The site on this phage head-tail connector protein from Lactobacillaceae posed a mixed chemical problem: helices bearing aliphatic side chains ran into loops rich in polar groups. A binder had to cover the greasy surface while replacing the water displaced from any polar atoms it buried.

Target sequence: MDELFPAVKTALRLTVPDDDLDNEINDLIQAARMDLHVVGLVSADFSTENAALIKQAIILYTKGNWGYDNPDAPRFLATYEDLKVSLALHSLYDPAGMHNEI

Starting antibody Fv: VH: QVQLVQSGAEVKKPGSSVKVSCKASGGTFSNYYYHWVRQAPGQGLEWMGIIAGGEAFTYYNQRFKGRVTITADESTSTAYMELSSLRSEDTAVYYCARQAQRGKYGGPFDVWGQGTLVTVSS VL: DIVMTQTPLSLSVTPGQPASISCRSSQSAEFYGLPTGLHWYLQKPGQSPQLLIYEASNRFSGVPDRFSGSGSGTDFTLKISRVEAEDVGVYYCMQIGYTTITFGQGTKLEIK

Modelled complex:
Amino acid sequence: MDELFPAVKTALRLTVPDDDLDNEINDLIQAARMDLHVVGLVSADFSTENAALIKQAIILYTKGNWGYDNPDAPRFLATYEDLKVSLALHSLYDPAGMHNEI
Amino acid sequence: QVQLVQSGAEVKKPGSSVKVSCKASGGTFSNYYYHWVRQAPGQGLEWMGIIAGGEAFTYYNQRFKGRVTITADESTSTAYMELSSLRSEDTAVYYCARQAQRGKYGGPFDVWGQGTLVTVSS
Amino acid sequence: DIVMTQTPLSLSVTPGQPASISCRSSQSAEFYGLPTGLHWYLQKPGQSPQLLIYEASNRFSGVPDRFSGSGSGTDFTLKISRVEAEDVGVYYCMQIGYTTITFGQGTKLEIK
């Protein structure tokens, strides 16, 4: 399970163990990590321990893709997309080991 | 020494399109975000949009939504900005700029191109 | 949208005298409790903008120490302790907001 699995499961308001649902949560966390990696915001093996904004992005992605017929999904996914823009504009993380000299 | 060298001045008719190029040298193109900023004659600076040098990410100022397209070619280390449906108020100098990524507080634009004058007239 | 207001819009200074330029944002562009970077640029006549001050108070490489920046929240100031002839041009502040980047209107500095 991803390091974020407990936090994401809590964010989904789920308390009951269920192997199939827990694996689905973990798969969504991995999908979010890959989406952020493809756009250059994080490395493939990025740890979220000191990156609260990346953690929030993963939670939003998972909430937006969780469950069948989720009426809040468009709002979560729109917020996720805006957060990706903000992360890029603010340059808060060094996604592929990029270094700028000032 | 990092430099951004832009394509030359252009004269365009209303309703047409323009595509300005910005070639980066002296650095690793794919490691940076690039921006386009324009300046109408006698006016201030206006942000148009951002692209990652690897072409994976773009975002546009909503004021230009539907008219601006920003692209990049990693193999030539070149960013492009295309503005369509040109109007006379699009007459401006168009700049590309590289965004520095340092610290926790959003990066400044540390390298600017020389600018490209685009004149839109009948 | 964030509106960045610079004052004054025009400034005429005797060489050797100080100058002060203010930049005020219509709202704080803090992002999850982190201050949004505010940067200062100089556009000399006929040139592209060049970075002077980044993250409110840090001088960019090669910028003389007579330039200084300060401020936080919505109020920021650029100071020149002793204006020289080479300082002529238009000064812009820039703020990175949540999903936009906004420039101030510019302050034209001239020598008297």

Binder residues are marked HC (heavy chain) or LC (light chain) and numbered sequentially along each chain; unmarked residues belong to the target. All structures and binding effects were a prediction model's presumably sensible guesses, and none was measured.

The first mutant was HC G106D, in CDR-H3, where the glycine shared a backbone hydrogen bond with His90. The modelled interaction became much weaker. No reliable binding arrangement emerged, possibly because a charge was hard to accommodate so near the target backbone. The starting sequence remained the working design.

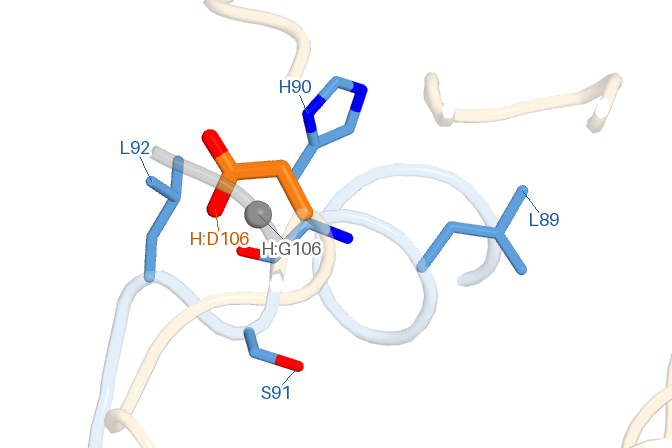
HC G106D laid onto the earlier pose near Leu89 to Leu92, with the old side chain gray, the new one orange and target residues blue. Only one of the repeated predictions is pictured each time, with dashes for its possible hydrogen bonds; the text counts only contacts that most of the models share.

HC G54N + LC G37S replaced glycines in CDR-H2 and CDR-L1 that had no consistent target contact. The modelled interaction strengthened, and both changes were kept. HC Asn54 grazed Val38 and Val39, and LC Ser37 brushed His90. Either light contact, or reduced loop flexibility, could have helped.

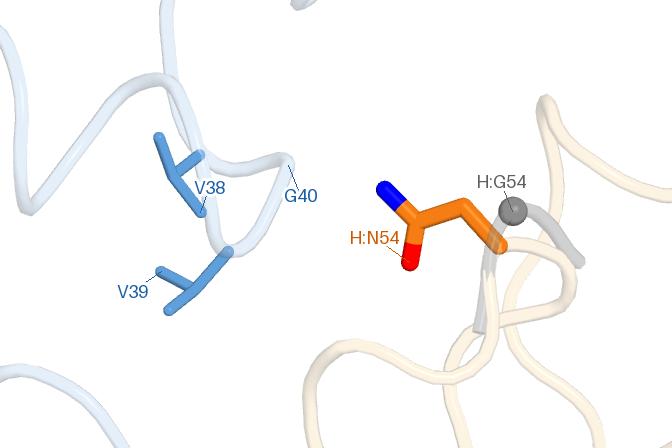
HC G54N beside Val38, Val39 and Gly40.

In HC K104R + G106K, both in CDR-H3, the original lysine had no steady partner and the glycine just reached His90. This pair weakened the modelled interaction. In a shifted pose, HC Arg104 bonded backbone to backbone with Leu92, and HC Lys106 lay along Ala88 to Leu92, making hydrogen bonds. Contacts lost by HC Tyr33, HC Gln99 and HC Gln101 may have outweighed those gains.

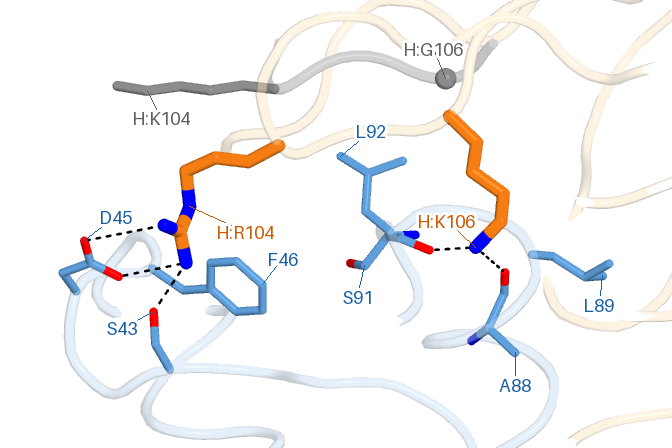
HC K104R + G106K near Ala88, Leu89, Ser91 and Leu92, with the old binder laid onto the new pose.

LC Y54I changed a framework tyrosine that rested against Ile102. The modelled interaction grew stronger, so the isoleucine joined the working design. It made no steady target contact, and LC Phe60 also let go of Ile102, leaving the gain unexplained by contacts.

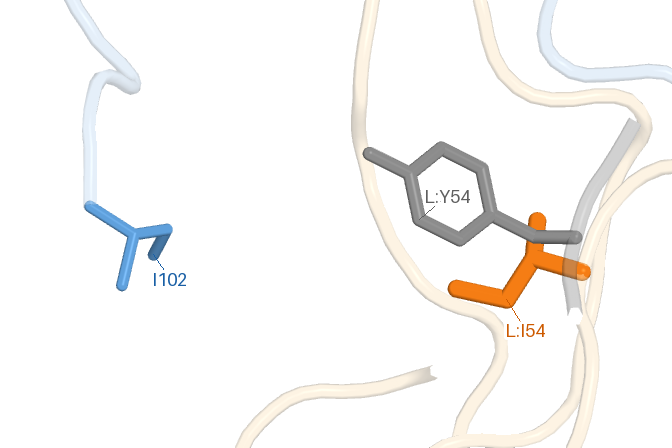
LC Y54I with Ile102.

LC L34D put an acid in place of a CDR-L1 leucine touching Leu53, His90 and Leu92. The modelled interaction hardly changed, and the leucine stayed. Aspartate retained only the Leu92 contact, suggesting that the other packing contributed little.

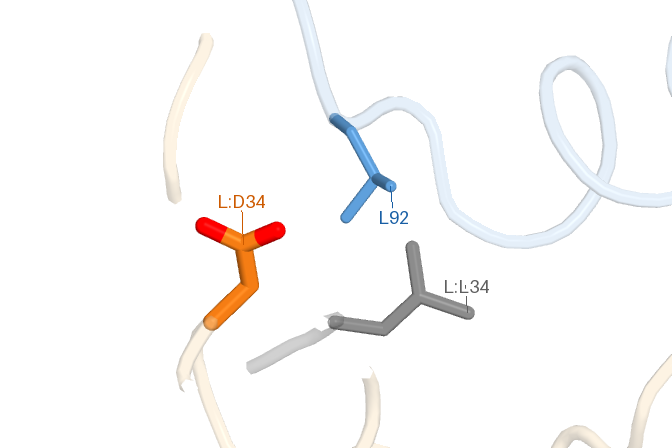
LC L34D beside Leu92, with the old binder laid onto the new pose.

HC H35Q altered a CDR-H1 histidine at the fringe of Leu89. With the modelled interaction about level, the change was set aside. Glutamine touched Leu89 just as lightly, probably making this an even exchange of polar side chains.

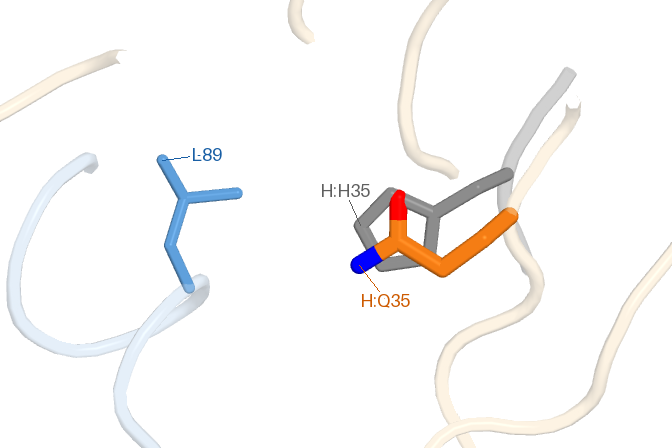
HC H35Q next to Leu89.

LC Y98H + T99V lay in CDR-L3. The tyrosine had contacted Asp82, Leu83 and Ser86, and the threonine Asp82 and Val85. The modelled interaction came out weaker. Histidine kept the Asp82 contact and a backbone hydrogen bond to Ser86, while valine matched threonine's partners. Reduced helix coverage or loss of the threonine hydroxyl might have been responsible.

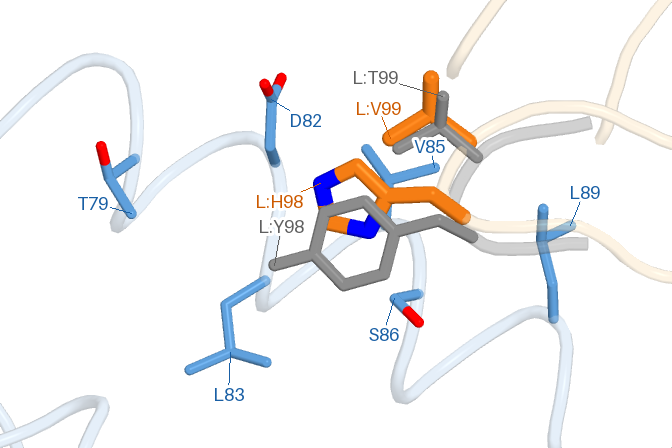
LC Y98H + T99V against Asp82, Leu83, Val85 and Ser86.

HC G107N + LC I96Y replaced a CDR-H3 glycine and a CDR-L3 isoleucine whose backbones both bonded to His90; the isoleucine also nestled against Leu89 and His90. A weaker modelled interaction followed. Asparagine hydrogen-bonded to Ser91, and tyrosine still touched Leu89 and His90, but both backbone bonds disappeared, as did HC Ile50's contact with Leu89. The larger residues may have crowded this region.

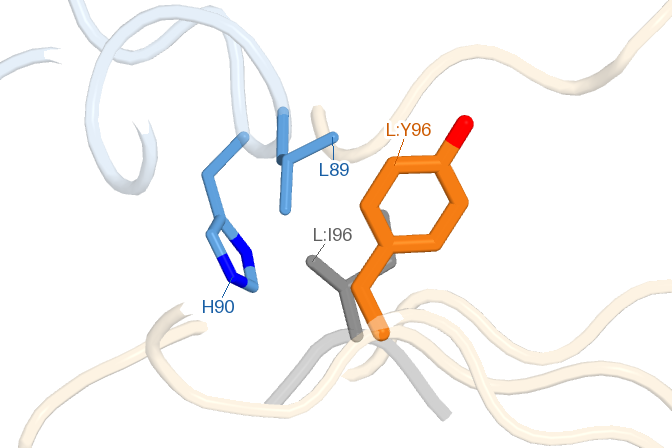
LC I96Y beside Leu89 and His90.

In CDR-H3, HC Q99W + G107F replaced that same glycine and a glutamine hydrogen-bonded to Ser91 and the Ala88 backbone. The modelled interaction was essentially unchanged, and neither change was adopted. The pose moved, with tryptophan skimming Leu89 and Ser91 and phenylalanine meeting Tyr93. That packing, with new loop contacts to Gly40, perhaps offset the lost bonds.

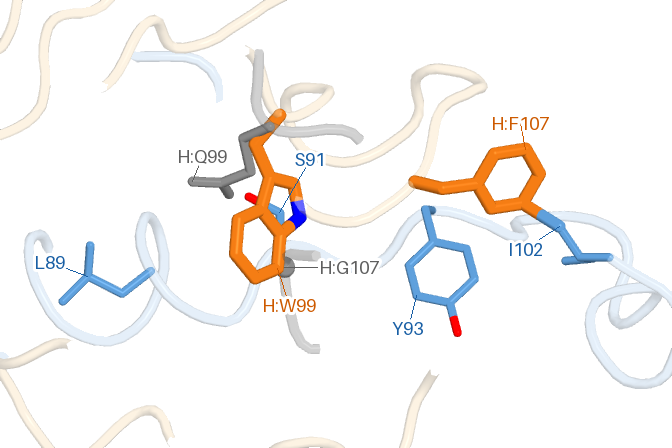
HC Q99W + G107F near Leu89, Ser91 and Tyr93, with the old binder laid onto the new pose.

LC L34F returned to the leucine that touched Leu53, His90 and Leu92. It left the modelled interaction much as before and was not kept. The ring contacted Leu53, Ser86, Leu87 and His90. Since aspartate had fared similarly, this position appeared tolerant of very different chemistry.

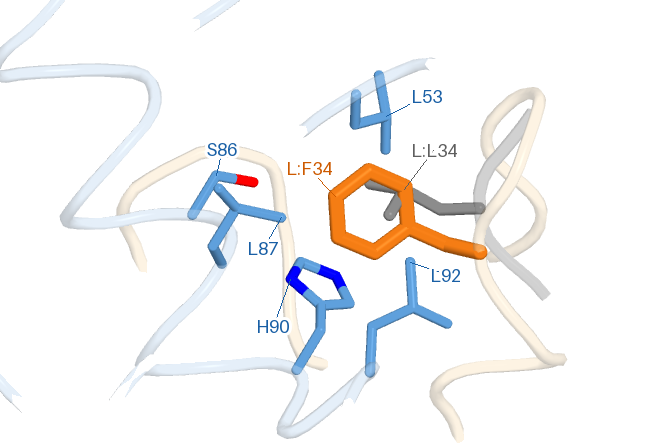
LC L34F among Leu53, Ser86, Leu87, His90 and Leu92.

LC I96W enlarged the isoleucine lying against Leu89 and His90. The modelled interaction weakened sharply. No dependable pose was found, but together with the tyrosine-containing mutant, this suggested a space better suited to a branched aliphatic group than to a large ring.

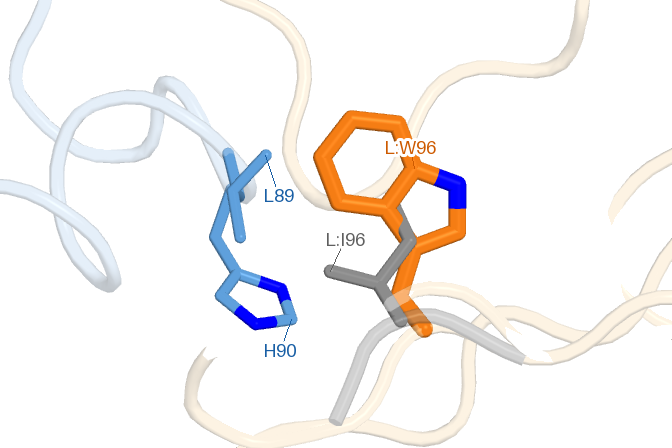
LC I96W with Leu89 and His90.

HC Y33F removed the hydroxyl from a CDR-H1 tyrosine that touched Ala88 and hydrogen-bonded to the Val39 and Gly40 backbone. The modelled interaction held steady, and tyrosine was retained. Phenylalanine lay against Leu41 and Ala88, so nonpolar contact may have compensated for the missing bonds.

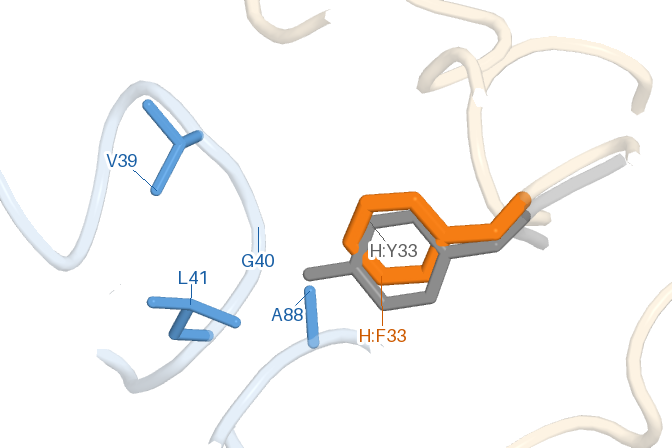
HC Y33F near Val39, Gly40, Leu41 and Ala88.

HC Q101Y + G106N changed CDR-H3 residues with only glancing contacts, the glutamine to Asn100 and the glycine to Leu89 and His90. No appreciable difference appeared in the modelled interaction, and the pair was dropped. Tyrosine brushed Ser91 and Ile102, while asparagine touched Leu92 and bonded to His90, possibly just replacing the bond that LC Ile96 lost. HC position 106 could apparently accept a neutral side chain.

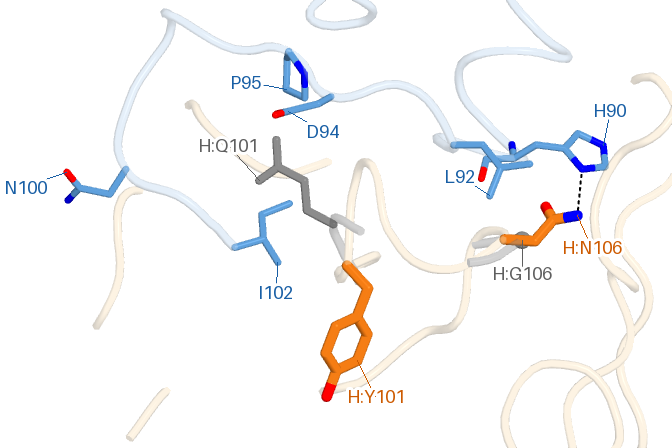
HC Q101Y + G106N near His90, Leu92, Asn100 and Ile102.

HC E55D + P108A changed CDR-H2 and CDR-H3 residues that had no stable target contact in the working design. The result was a stronger modelled interaction, and both were carried forward. Neither new residue engaged the target, but HC Arg102 gained hydrogen bonds to the Leu87 and Ala88 backbone and HC Ile50 reached Ala88, while HC Gln99 lost its bond to Ser91 and LC Ile96 its bond to His90. Removing proline may have let CDR-H3 settle differently, although the changes were never separated.

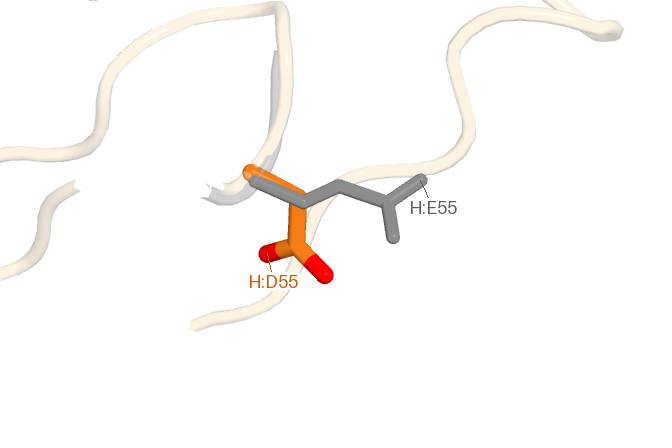
HC E55D, with no target residue near enough to draw.

Before HC Q99K + LC Y98D, the glutamine bonded to the Ala88 backbone and the tyrosine covered Asp82 and Ser86. This mutant's modelled interaction was weaker. Lysine kept that bond and added one to Ser91, aspartate kept only a backbone bond to Ser86, and HC Arg102 lost its bonds to Leu87 and Ala88. A second positive charge could have displaced the arginine, or the new acid could have repelled Asp82.

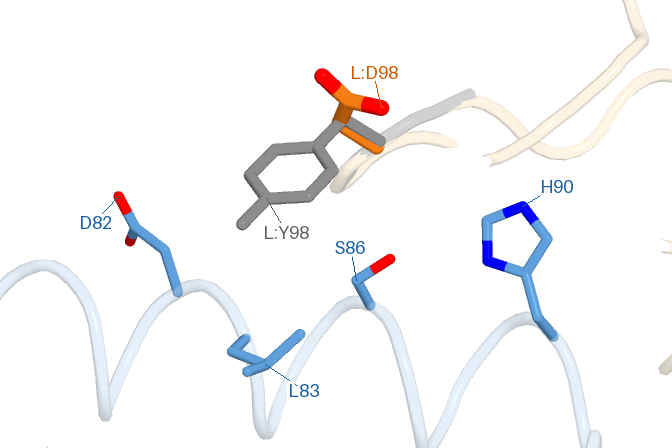
LC Y98D near Asp82, Leu83, Ser86 and His90.

LC Y32F + Y98E replaced a CDR-L1 tyrosine grazing Leu53 and Gln56, along with the tyrosine over Asp82 and Ser86. The modelled interaction stayed comparable, so the working design stood. Phenylalanine settled against Leu53, and glutamate preserved just the backbone bond to Ser86. Either the ring at LC position 98 was dispensable or the CDR-L1 packing made up for it.

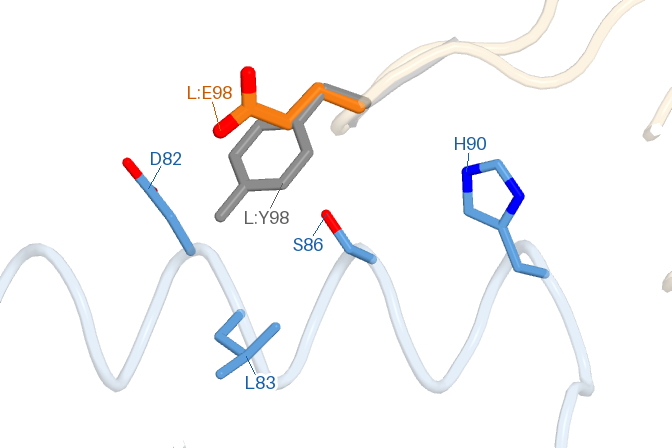
LC Y98E near Asp82, Leu83, Ser86 and His90.

HC G103R + LC L34I exchanged a CDR-H3 glycine whose backbone bonded to Ser91 and the leucine contacting Leu53 and Leu92. The modelled interaction got weaker. Arginine touched Leu92 and bonded through its backbone to Asp94; isoleucine kept leucine's partners and added His90. HC Arg102 lost its bonds to Leu87 and Ala88, and HC Trp47 left Leu89. Given the tolerance at LC position 34, a disturbed CDR-H3 seemed the likelier, though unproven, cause.

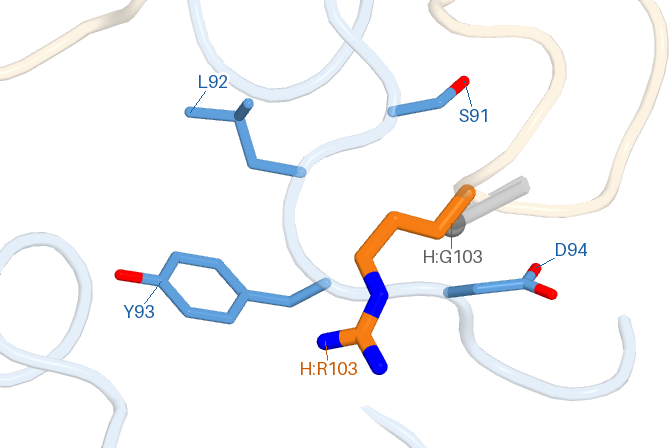
HC G103R beside Ser91, Leu92, Tyr93 and Asp94.

LC F31V shrank a CDR-L1 phenylalanine that only just reached Leu53. The modelled interaction barely moved, and the change was left out. Valine had no lasting target contact, implying that the ring had added little.

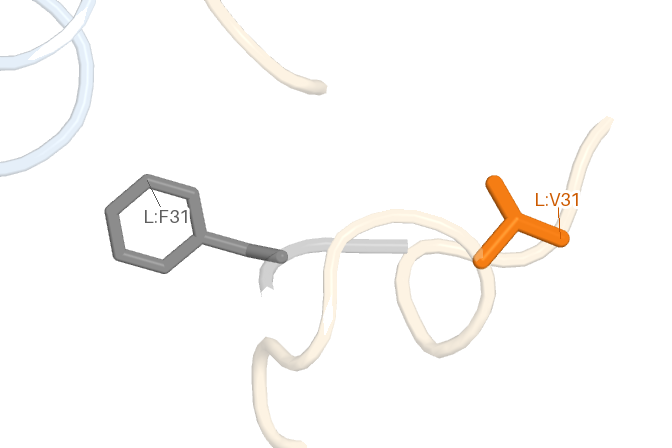
LC F31V, with the old binder laid onto the new pose and no target residue near enough to draw.

The best design overall combined HC G54N + E55D + P108A with LC G37S + Y54I. Its modelled interaction was much stronger than the starting design's, and its interface was predicted with confidence.

Final sequence: VH: QVQLVQSGAEVKKPGSSVKVSCKASGGTFSNYYYHWVRQAPGQGLEWMGIIAGNDAFTYYNQRFKGRVTITADESTSTAYMELSSLRSEDTAVYYCARQAQRGKYGGAFDVWGQGTLVTVSS VL: DIVMTQTPLSLSVTPGQPASISCRSSQSAEFYGLPTSLHWYLQKPGQSPQLLIIEASNRFSGVPDRFSGSGSGTDFTLKISRVEAEDVGVYYCMQIGYTTITFGQGTKLEIK

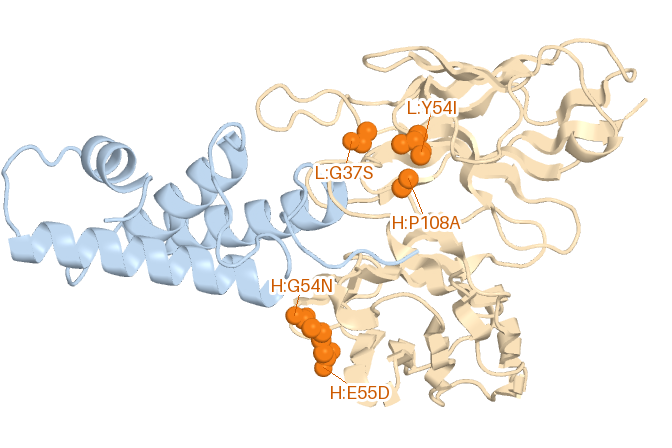
The whole final complex, with the target pale blue, the binder pale orange and side chains that differ from the start as orange spheres.

The predictions favored a hydrophobic surface around Val85, Ala88 and Leu89. Leu89 was enclosed by HC Trp47, HC Ile50, LC Ile96 and LC Ile101, while the aromatic HC Tyr33, HC Phe57 and HC Tyr59 together covered Val39, Val85 and Ala88. Several of these were never varied; the clearest preference was for a compact aliphatic side chain at LC position 96.

Around that core, the predictions favored hydrogen bonds involving backbone atoms. HC Arg102 reached the main chain of Leu87 and Ala88, HC Gln99 that of Ala88, and HC Asn54 that of Val38. The backbones of HC Gly103, LC Gly97 and LC Tyr98 held Ser91, His90 and Ser86, respectively. Isoleucine was preferred over tyrosine at LC position 54 despite making no steady contact, whereas LC positions 31 and 34 were permissive.

The predictions argued against large rings at LC position 96 and charge at HC position 106, most directly tryptophan and aspartate, respectively. More tentatively, they disfavored changes that pulled HC Arg102 off the target backbone, even when new contacts formed elsewhere.